The target is the GemA protein of an Escherichia phage.

Target sequence: MSRTSLIKLIHVARRELQLDDDTYRAFLMQKTGKISCRELTVTQLEQVLDAMKERGFKKLNKYPRRRFKEHVTPREKVYKIWQQMAEDGFITDGGDVALDKYVQRLTAKRNGGQGVSTLAWCHGESLQVVLETLKQWHIRCIREAFSRHGLPLPVSPSGRELRGYDAMTAAYAHARKTRRMAQ

Starting minibinder sequence: SLEEEFSDENISEAAQLVLELLEMLSDDKEEFERQLEESKEEFREDFREEGLSERLYEVALVVVKTAFDYGYDSEDDIFDLLRLQVYREYGN

Backbone model:
């Protein structure tokens, strides 16, 4: 079976088994030492598919139609990222008042005037921009922490830096647990 | 309805399709761009088969390129990018 066909079938299996993103990435890591099918050989892809069959993937459906997955709201995600940055030592105050001030400054800069007074009043595109901006800031803090401790950043097979928020935060959490890295 | 066109359920399905495509395409930028161009029609058909709109497909193409450039490789990060892009394009 071709590499492309195996990857498509693994994603069919992922949807049929209703694996959320964190569970899927953890599953790949456990089975292959990698977080993405992009880095897997045909043999490793076959091993992943076999393991999914052991978990109950029994049928080749063309595509499972829609699956229900409840996503964390963008507002809740902003709050969780802010708290995590404080726990990581990248900011001094993980409380709601400090976050509201950050949101006000950020939205004021975009609007050229008075910003949205609190996160609770931030909606639509503005809320999504706050979320993305905060993710990028957290990523920058993590990259600086890796540099300070002389640790290599994660890279793709072609040597491209892996800069995704989930990949970077997972790498940092692992480094903290295994090496007791402070800030 | 238009609200259903860009519902969180539809954006979530689009995010899964974007992730699948990103994992199939080369990690090398020049080869990625060539392969993406070659894959556009099949990707469009995947959207049609799932009942996803042409407009959401077009947003997803932009997001595939952005996610590649950012190095985003998770469904949750791609979902957030899709939602942002939909707001930028259609004010949803």
């Amino acid at each position: 079976m071709s590499r492309t066909s195996l990857i498509k079938l693994i994603h069919v299996a992922r949807r049929e088994l209703q694996l959320d993103d964190d569970t899927y990435r953890a599953f790949l890591m456990q089975k292959t030492g990698k977080i993405s099918c992009r880095e897997l050989t045909v043999t490793q892809l076959e091993q992943v598919l076999d393991a999914m069959k052991e978990r109950g993937f029994k049928k080749l459906n063309k595509y499972p139609r829609r699956r229900f997955k409840e996503h964390v709201t963008p507002r809740e995600k902003v709050y969780k990222i802010w708290q995590q940055m404080a726990e990581d030592g990248f900011i001094t105050d993980g409380g709601d008042v400090a976050l509201d001030k950050y949101v006000q400054r950020l939205t004021a800069k975009r609007n050229g005037g008075q910003g949205v007074s609190t996160l609770a009043w931030c909606h639509g595109e503005s809320l999504q921009v706050v979320l993305e901006t905060l993710k990028q800031w957290h990523i920058r803090c993590i990259r600086e922490a890796f540099s300070r401790h002389g640790l290599p950043l994660p890279v793709s097979p072609s040597g491209r830096e892996l800069r995704g928020y989930d990949a970077m935060t997972a790498a940092y959490a692992h480094a903290r647990k295994t090496r007791r890295m402070a800030q | 309805s238009l609200e259903e066109e860009f519902s969180d359920e539809n954006i979530s399905e689009a995010a899964q399709l974007v992730l699948e495509l990103l994992e199939m395409l080369s990690d090398d930028k020049e080869e990625f761009e060539r392969q993406l161009e070659e894959s556009k029609e099949e990707f469009r058909e995947d959207f049609r088969e799932e009942g996803l709109s042409e407009r959401l497909y077009e947003v997803a193409l932009v997001v595939v390129k952005t996610a590649f450039d950012y190095g985003y490789d998770s469904e949750d990060d791609i979902f957030d990018l899709l939602r942002l892009q939909v707001y930028r394009e259609y004010g949803n």

All structures and binding outcomes described here are computed predictions, not measurements.

The first variant carries Y70R, in helix 4 of the binder, where the tyrosine grazes target E132, Q136, R163 and G164. It shows essentially unchanged predicted binding. The arginine forms a salt bridge with E132, but losses elsewhere may offset it, and the starting sequence remains the working design.

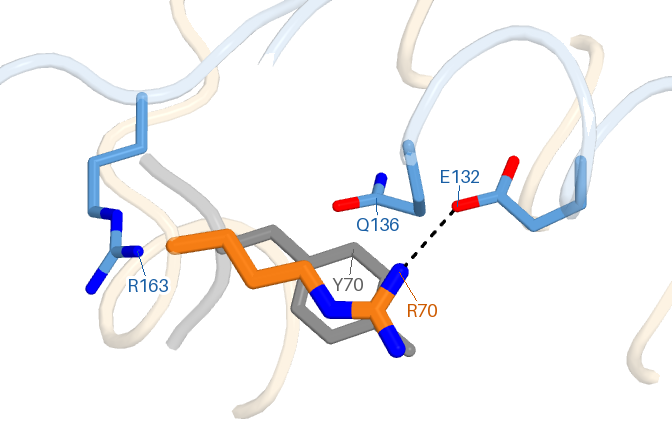
Y70R near target E132, Q136 and R163, with the old side chain gray, the new one orange and target residues blue. In every panel, a dashed line is a polar contact in that particular model; the discussion ignores those that don't recur across predictions.

D77K reverses the charge of a helix 5 aspartate that pairs with target K135 and hydrogen-bonds to the target backbone at Y165 and D166. What it produces is far weaker predicted binding. The binder can no longer be placed reliably, plausibly because lysine repels the K135 that aspartate attracts.

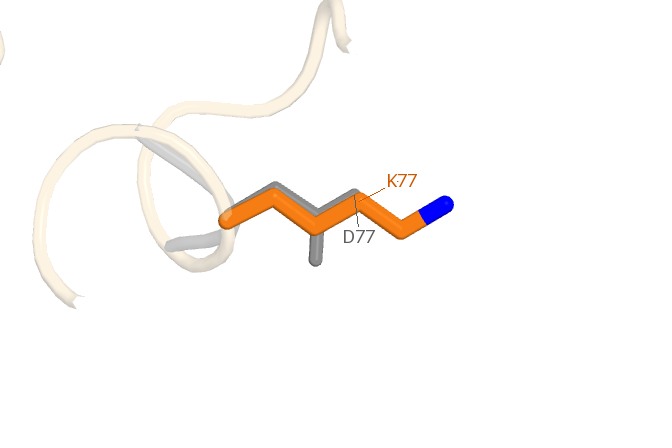
D77K, with the old binder laid onto the new pose.

E75W, also in helix 5, replaces a glutamate paired with target R67. The variant's modelled grip is no tighter or looser than before. Tryptophan rests against target F68, perhaps compensating for the missing salt bridge.

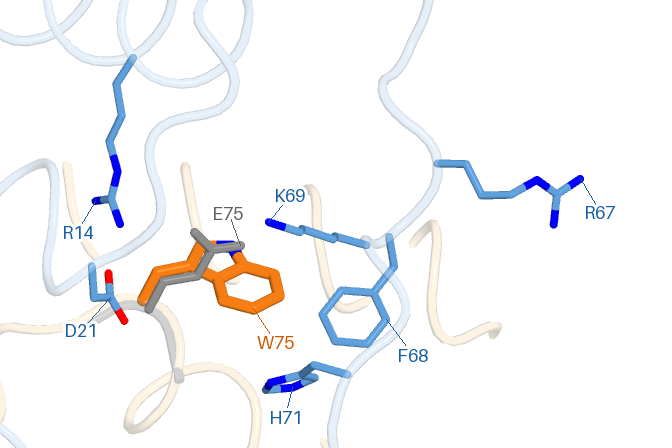
E75W among target R14, D21, R67 and F68.

M24E changes a helix 2 methionine lying against target T4, I7 and K8. This swap leaves predicted binding about as it is. Glutamate hydrogen-bonds to T4, which may balance the lost nonpolar contact.

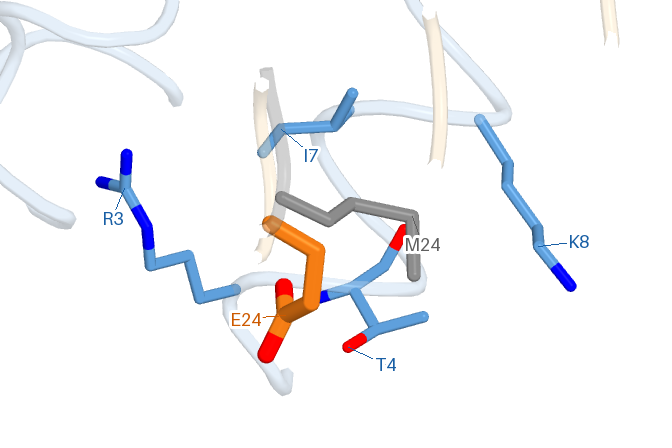
M24E beside target T4, I7 and K8.

L25Q/D77Q/D80W alters a loop leucine near target R38 and two helix 5 aspartates paired with target K135, with D80 also reaching target K77. The variant shows reduced predicted binding. The binder shifts, its Q77 hydrogen-bonding to target Q128 and K135 and its W80 meeting target H71, T73 and P74. Losing the salt bridges is a likely cause, though no swap is isolated.

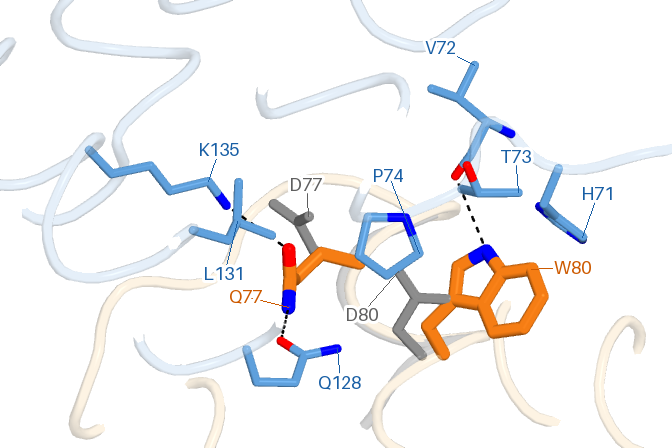
D80W and D77Q near target H71, P74, Q128 and K135, with the old binder laid onto the new pose.

M24T/D27E/Y70R revisits binder positions 24 and 70 and lengthens a loop aspartate held between target R38 and R160. What it produces is essentially unaltered predicted binding. Binder T24 retains target T4 and I7, E27 pairs only with R160, and R70 pairs with target E132, so gains and losses may cancel.

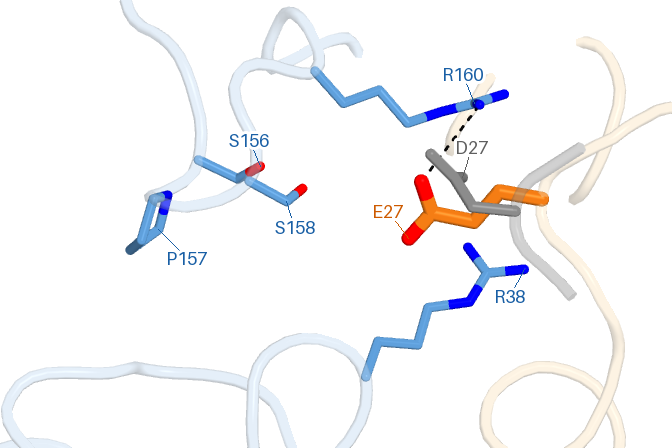
D27E near target R38, S158 and R160.

Y70R/Y87F combines the arginine with removal of a hydroxyl in helix 5, where Y87 lies across target G124, E125 and Q128. The modelled grip is about the same as before. Binder R70 again finds target E132, and phenylalanine keeps the ring's contacts, suggesting that the hydroxyl matters little.

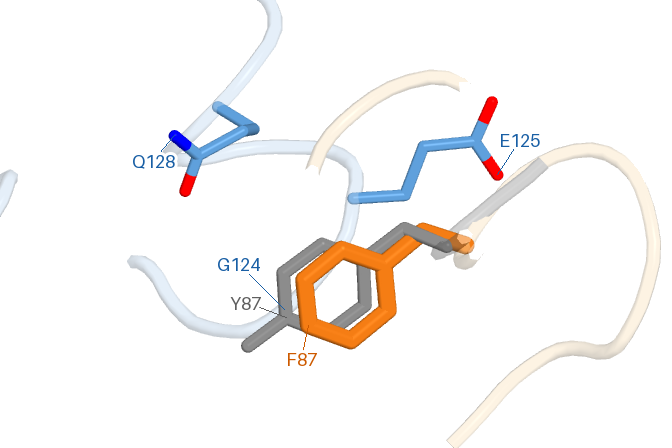
Y87F against target G124, E125 and Q128.

S12D/Y87G replaces a helix 2 serine that only brushes target H71 and removes that same Y87 ring. Together the swaps strengthen predicted binding, and the variant becomes the working design. Binder D12 pairs with target R15, nestles against target F68 and H71, and hydrogen-bonds to H71 and the target's K69 backbone. Since glycine gives up contacts, the aspartate is the likelier contributor, although neither is tested alone.

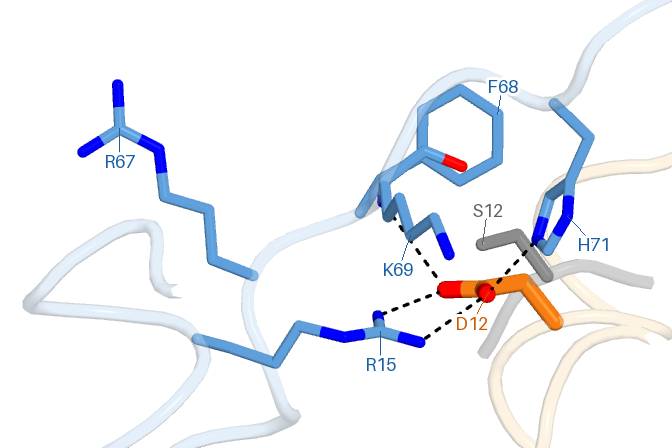
S12D among target R15, F68, K69 and H71.

D12Y/Y70R/G87Y replaces that aspartate, a tyrosine whose backbone bonds to target R163, and a glycine scarcely reaching target E125. The variant probably shows reduced binding in the prediction. Binder Y12 touches target F68 and K69 without the aspartate's polar bonds, a loss that may outweigh the R70 salt bridge and restored Y87 ring.

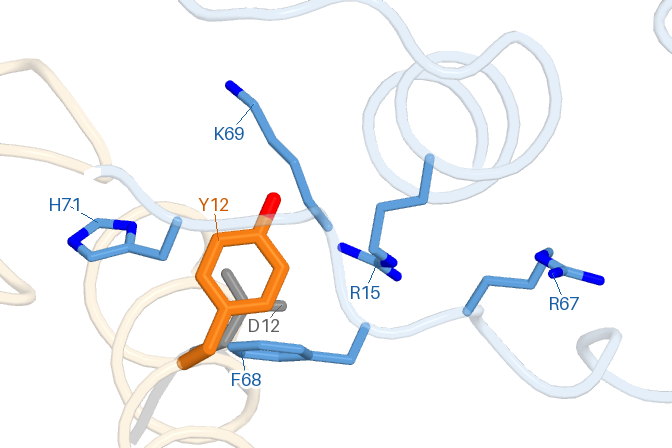
D12Y near target R15, F68, K69 and H71.

D12Y/L19R/E75D changes the same aspartate, a helix 2 leucine against target H11, and a glutamate now paired with target R14, R15 and K69. What results is roughly unaltered predicted binding. Binder Y12 meets target R67 and F68, while R19 and D75 make little or no contact. The contacts do not explain why these losses are tolerated.

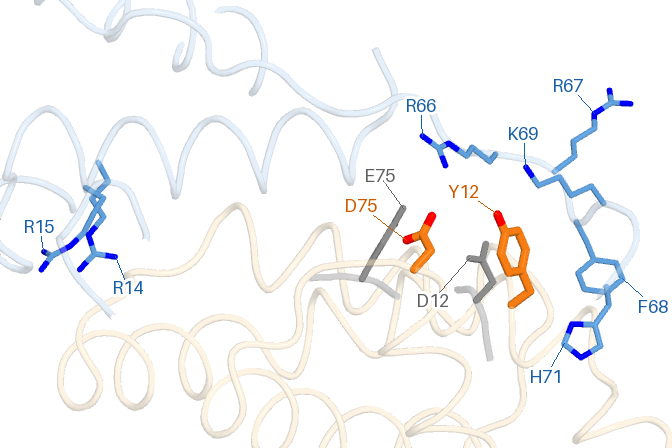
D12Y and E75D near target R14, R15, R67 and F68.

D12V/E13D/L22E lies wholly in helix 2, changing the aspartate along with E13, which contacts target R65 and R66, and L22, whose backbone bonds to target R38. The modelled grip is looser than before. Binder D13 and E22 form salt bridges with target arginines, but V12 keeps only a contact with target H71. The new pairs may not replace the network around positions 12 and 13.

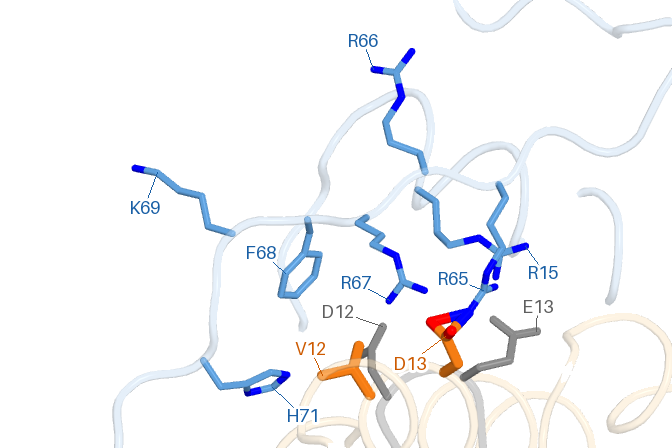
D12V and E13D near target R15, R65, R66, R67 and H71.

F79L exchanges a helix 5 ring resting on target H71 for a smaller aliphatic group. This swap weakens predicted binding. Leucine still touches H71, but binder D12 loses some of its contacts there. An aromatic partner may hold the histidine in a more useful position.

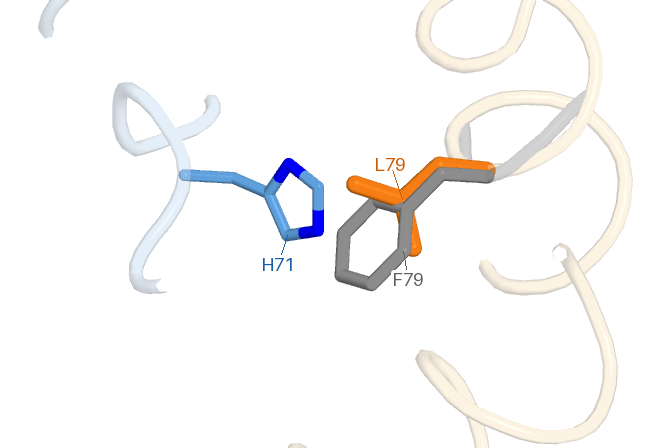
F79L beside target H71.

D80Y replaces the aspartate bridging target K77 and K135. The variant shows reduced predicted binding. Tyrosine settles against target T73 and P74, much as tryptophan does, suggesting that ring contacts here cannot substitute for pairing with the lysines.

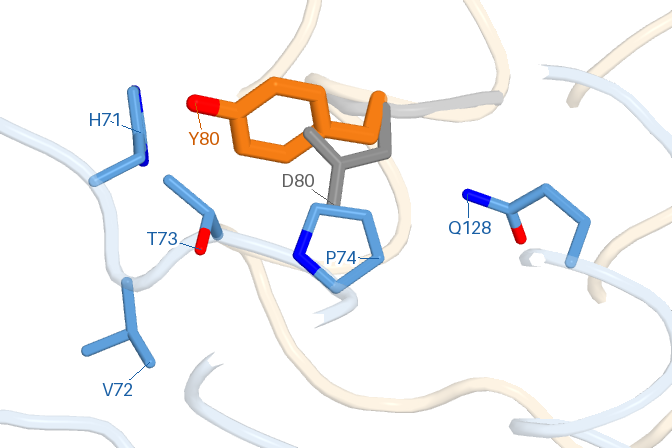
D80Y near target T73 and P74, with the old binder laid onto the new pose.

E50A/E75D/G87Y trims a helix 3 glutamate grazing target R65 and R66, shortens the acid facing target R14, R15 and K69, and restores the ring near target E125. What it produces is slightly tighter predicted binding, and all three swaps enter the working design. Binder A50 has no lasting contact, D75 keeps R14 and K69, and Y87 again covers target G124, E125 and Q128. The recovered ring contact is a plausible but unisolated cause.

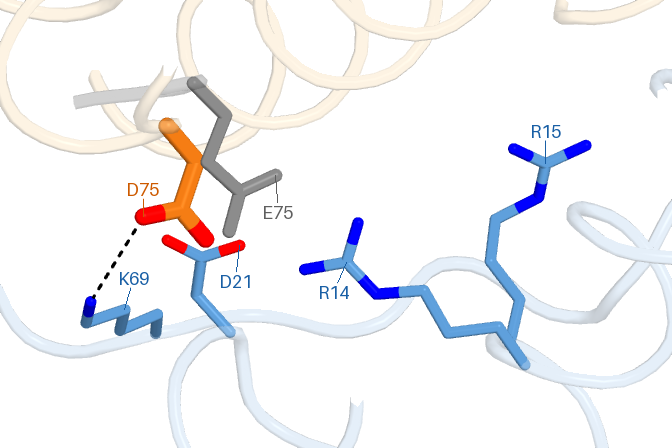
E75D among target R14, R15, D21 and K69.

S26D/D27W alters a loop where serine has no stable partner and aspartate leans on target R38. The modelled grip is no tighter or looser than before. Binder D26 stays free and W27 takes over the R38 contact, which may explain the tolerance.

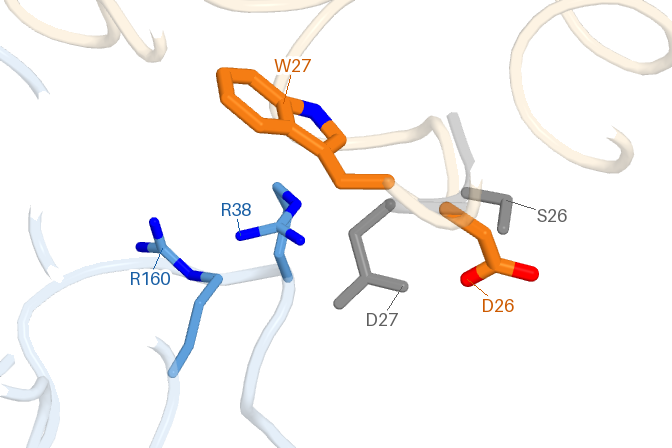
D27W and S26D near target R38 and R160.

Y72G/F79L/L84S shrinks three binder side chains: loop residue Y72, hydrogen-bonded to target E132 and Q136; F79, on target H71; and helix 5 residue L84, against target Q128, V129 and E132. These swaps greatly weaken predicted binding. Glycine has almost no contact, leucine still meets H71, and serine only hydrogen-bonds to E132. F79L is unfavorable alone, and lost packing at the other positions probably adds to the cost.

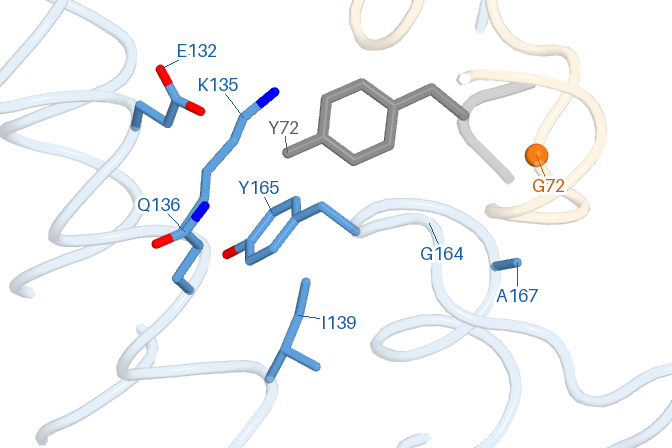
Y72G near target E132, Q136, G164 and Y165.

D12Y/Y70R/D75E changes an aspartate hydrogen-bonded to target H71, a tyrosine now resting on target E132, and the acid paired with target R14 and K69. The variant shows slightly reduced predicted binding. Binder Y12 turns to target R66 and F68, R70 pairs with E132, and E75 pairs with R14 and R66. Losing the H71 bond may contribute, but the effects are entangled.

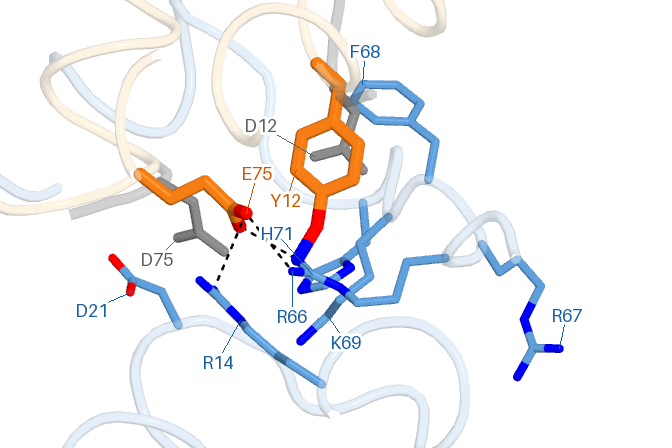
D12Y and D75E near target R14, R66, F68 and H71.

Y70R alone now replaces the tyrosine resting on target E132. What it produces is tighter predicted binding, and it joins the working design. Arginine pairs with E132, while binder N10 and D12 regain hydrogen bonds to target R65 and the K69 backbone. The same salt bridge brings no net gain in the starting sequence, so the benefit seems to depend on the surrounding swaps.

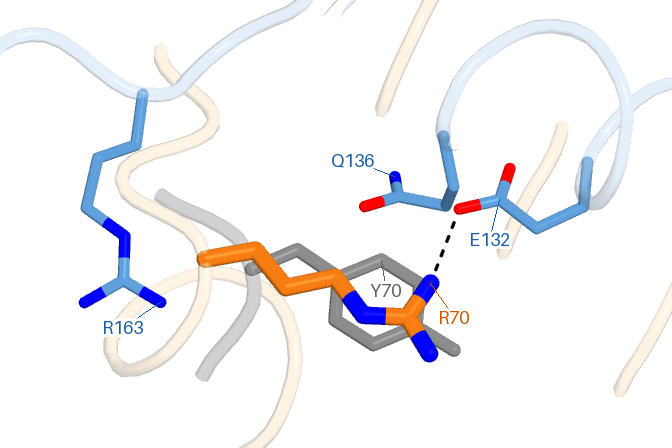
Y70R near target E132, Q136 and R163.

The best design overall is therefore S12D/E50A/Y70R/E75D, with Y87 restored. It has a confidently modelled interface and is predicted to bind far better than the start.

Final sequence: SLEEEFSDENIDEAAQLVLELLEMLSDDKEEFERQLEESKEEFREDFREAGLSERLYEVALVVVKTAFDRGYDSDDDIFDLLRLQVYREYGN

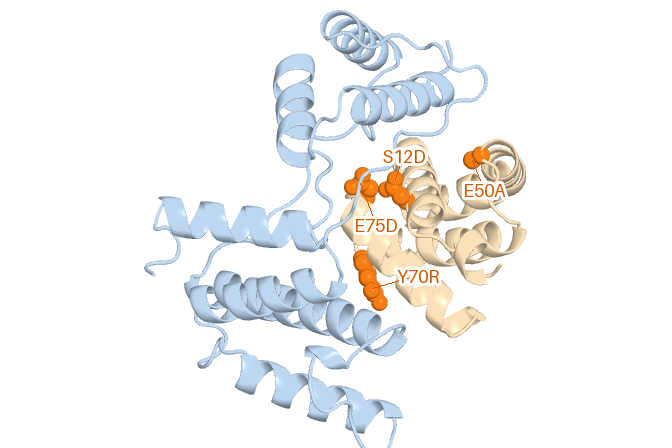
The final complex, with the target pale blue, the binder pale orange and side chains differing from the start as orange spheres.

The predictions favor a binder that meets GemA's basic residues with well-placed acids. The clearest cases are binder D77 and D80, facing target K135 and, for D80, target K77; a positive charge at binder position 77 or a bulky ring at 80 is best avoided. Aspartate also appears preferable at binder position 12, beside target R15 and H71, although that evidence comes from combined swaps. Opposite the acidic target E132, arginine at binder position 70 helps in the final setting.

The predictions also favor an aromatic F79 on the binder against target H71 and, less certainly, large side chains at binder Y72 and L84 and a ring at 87. Binder positions 24, 26, 27 and 75 tolerate the substitutions tried, whereas shrinking 72, 79 and 84 together carries a large predicted cost.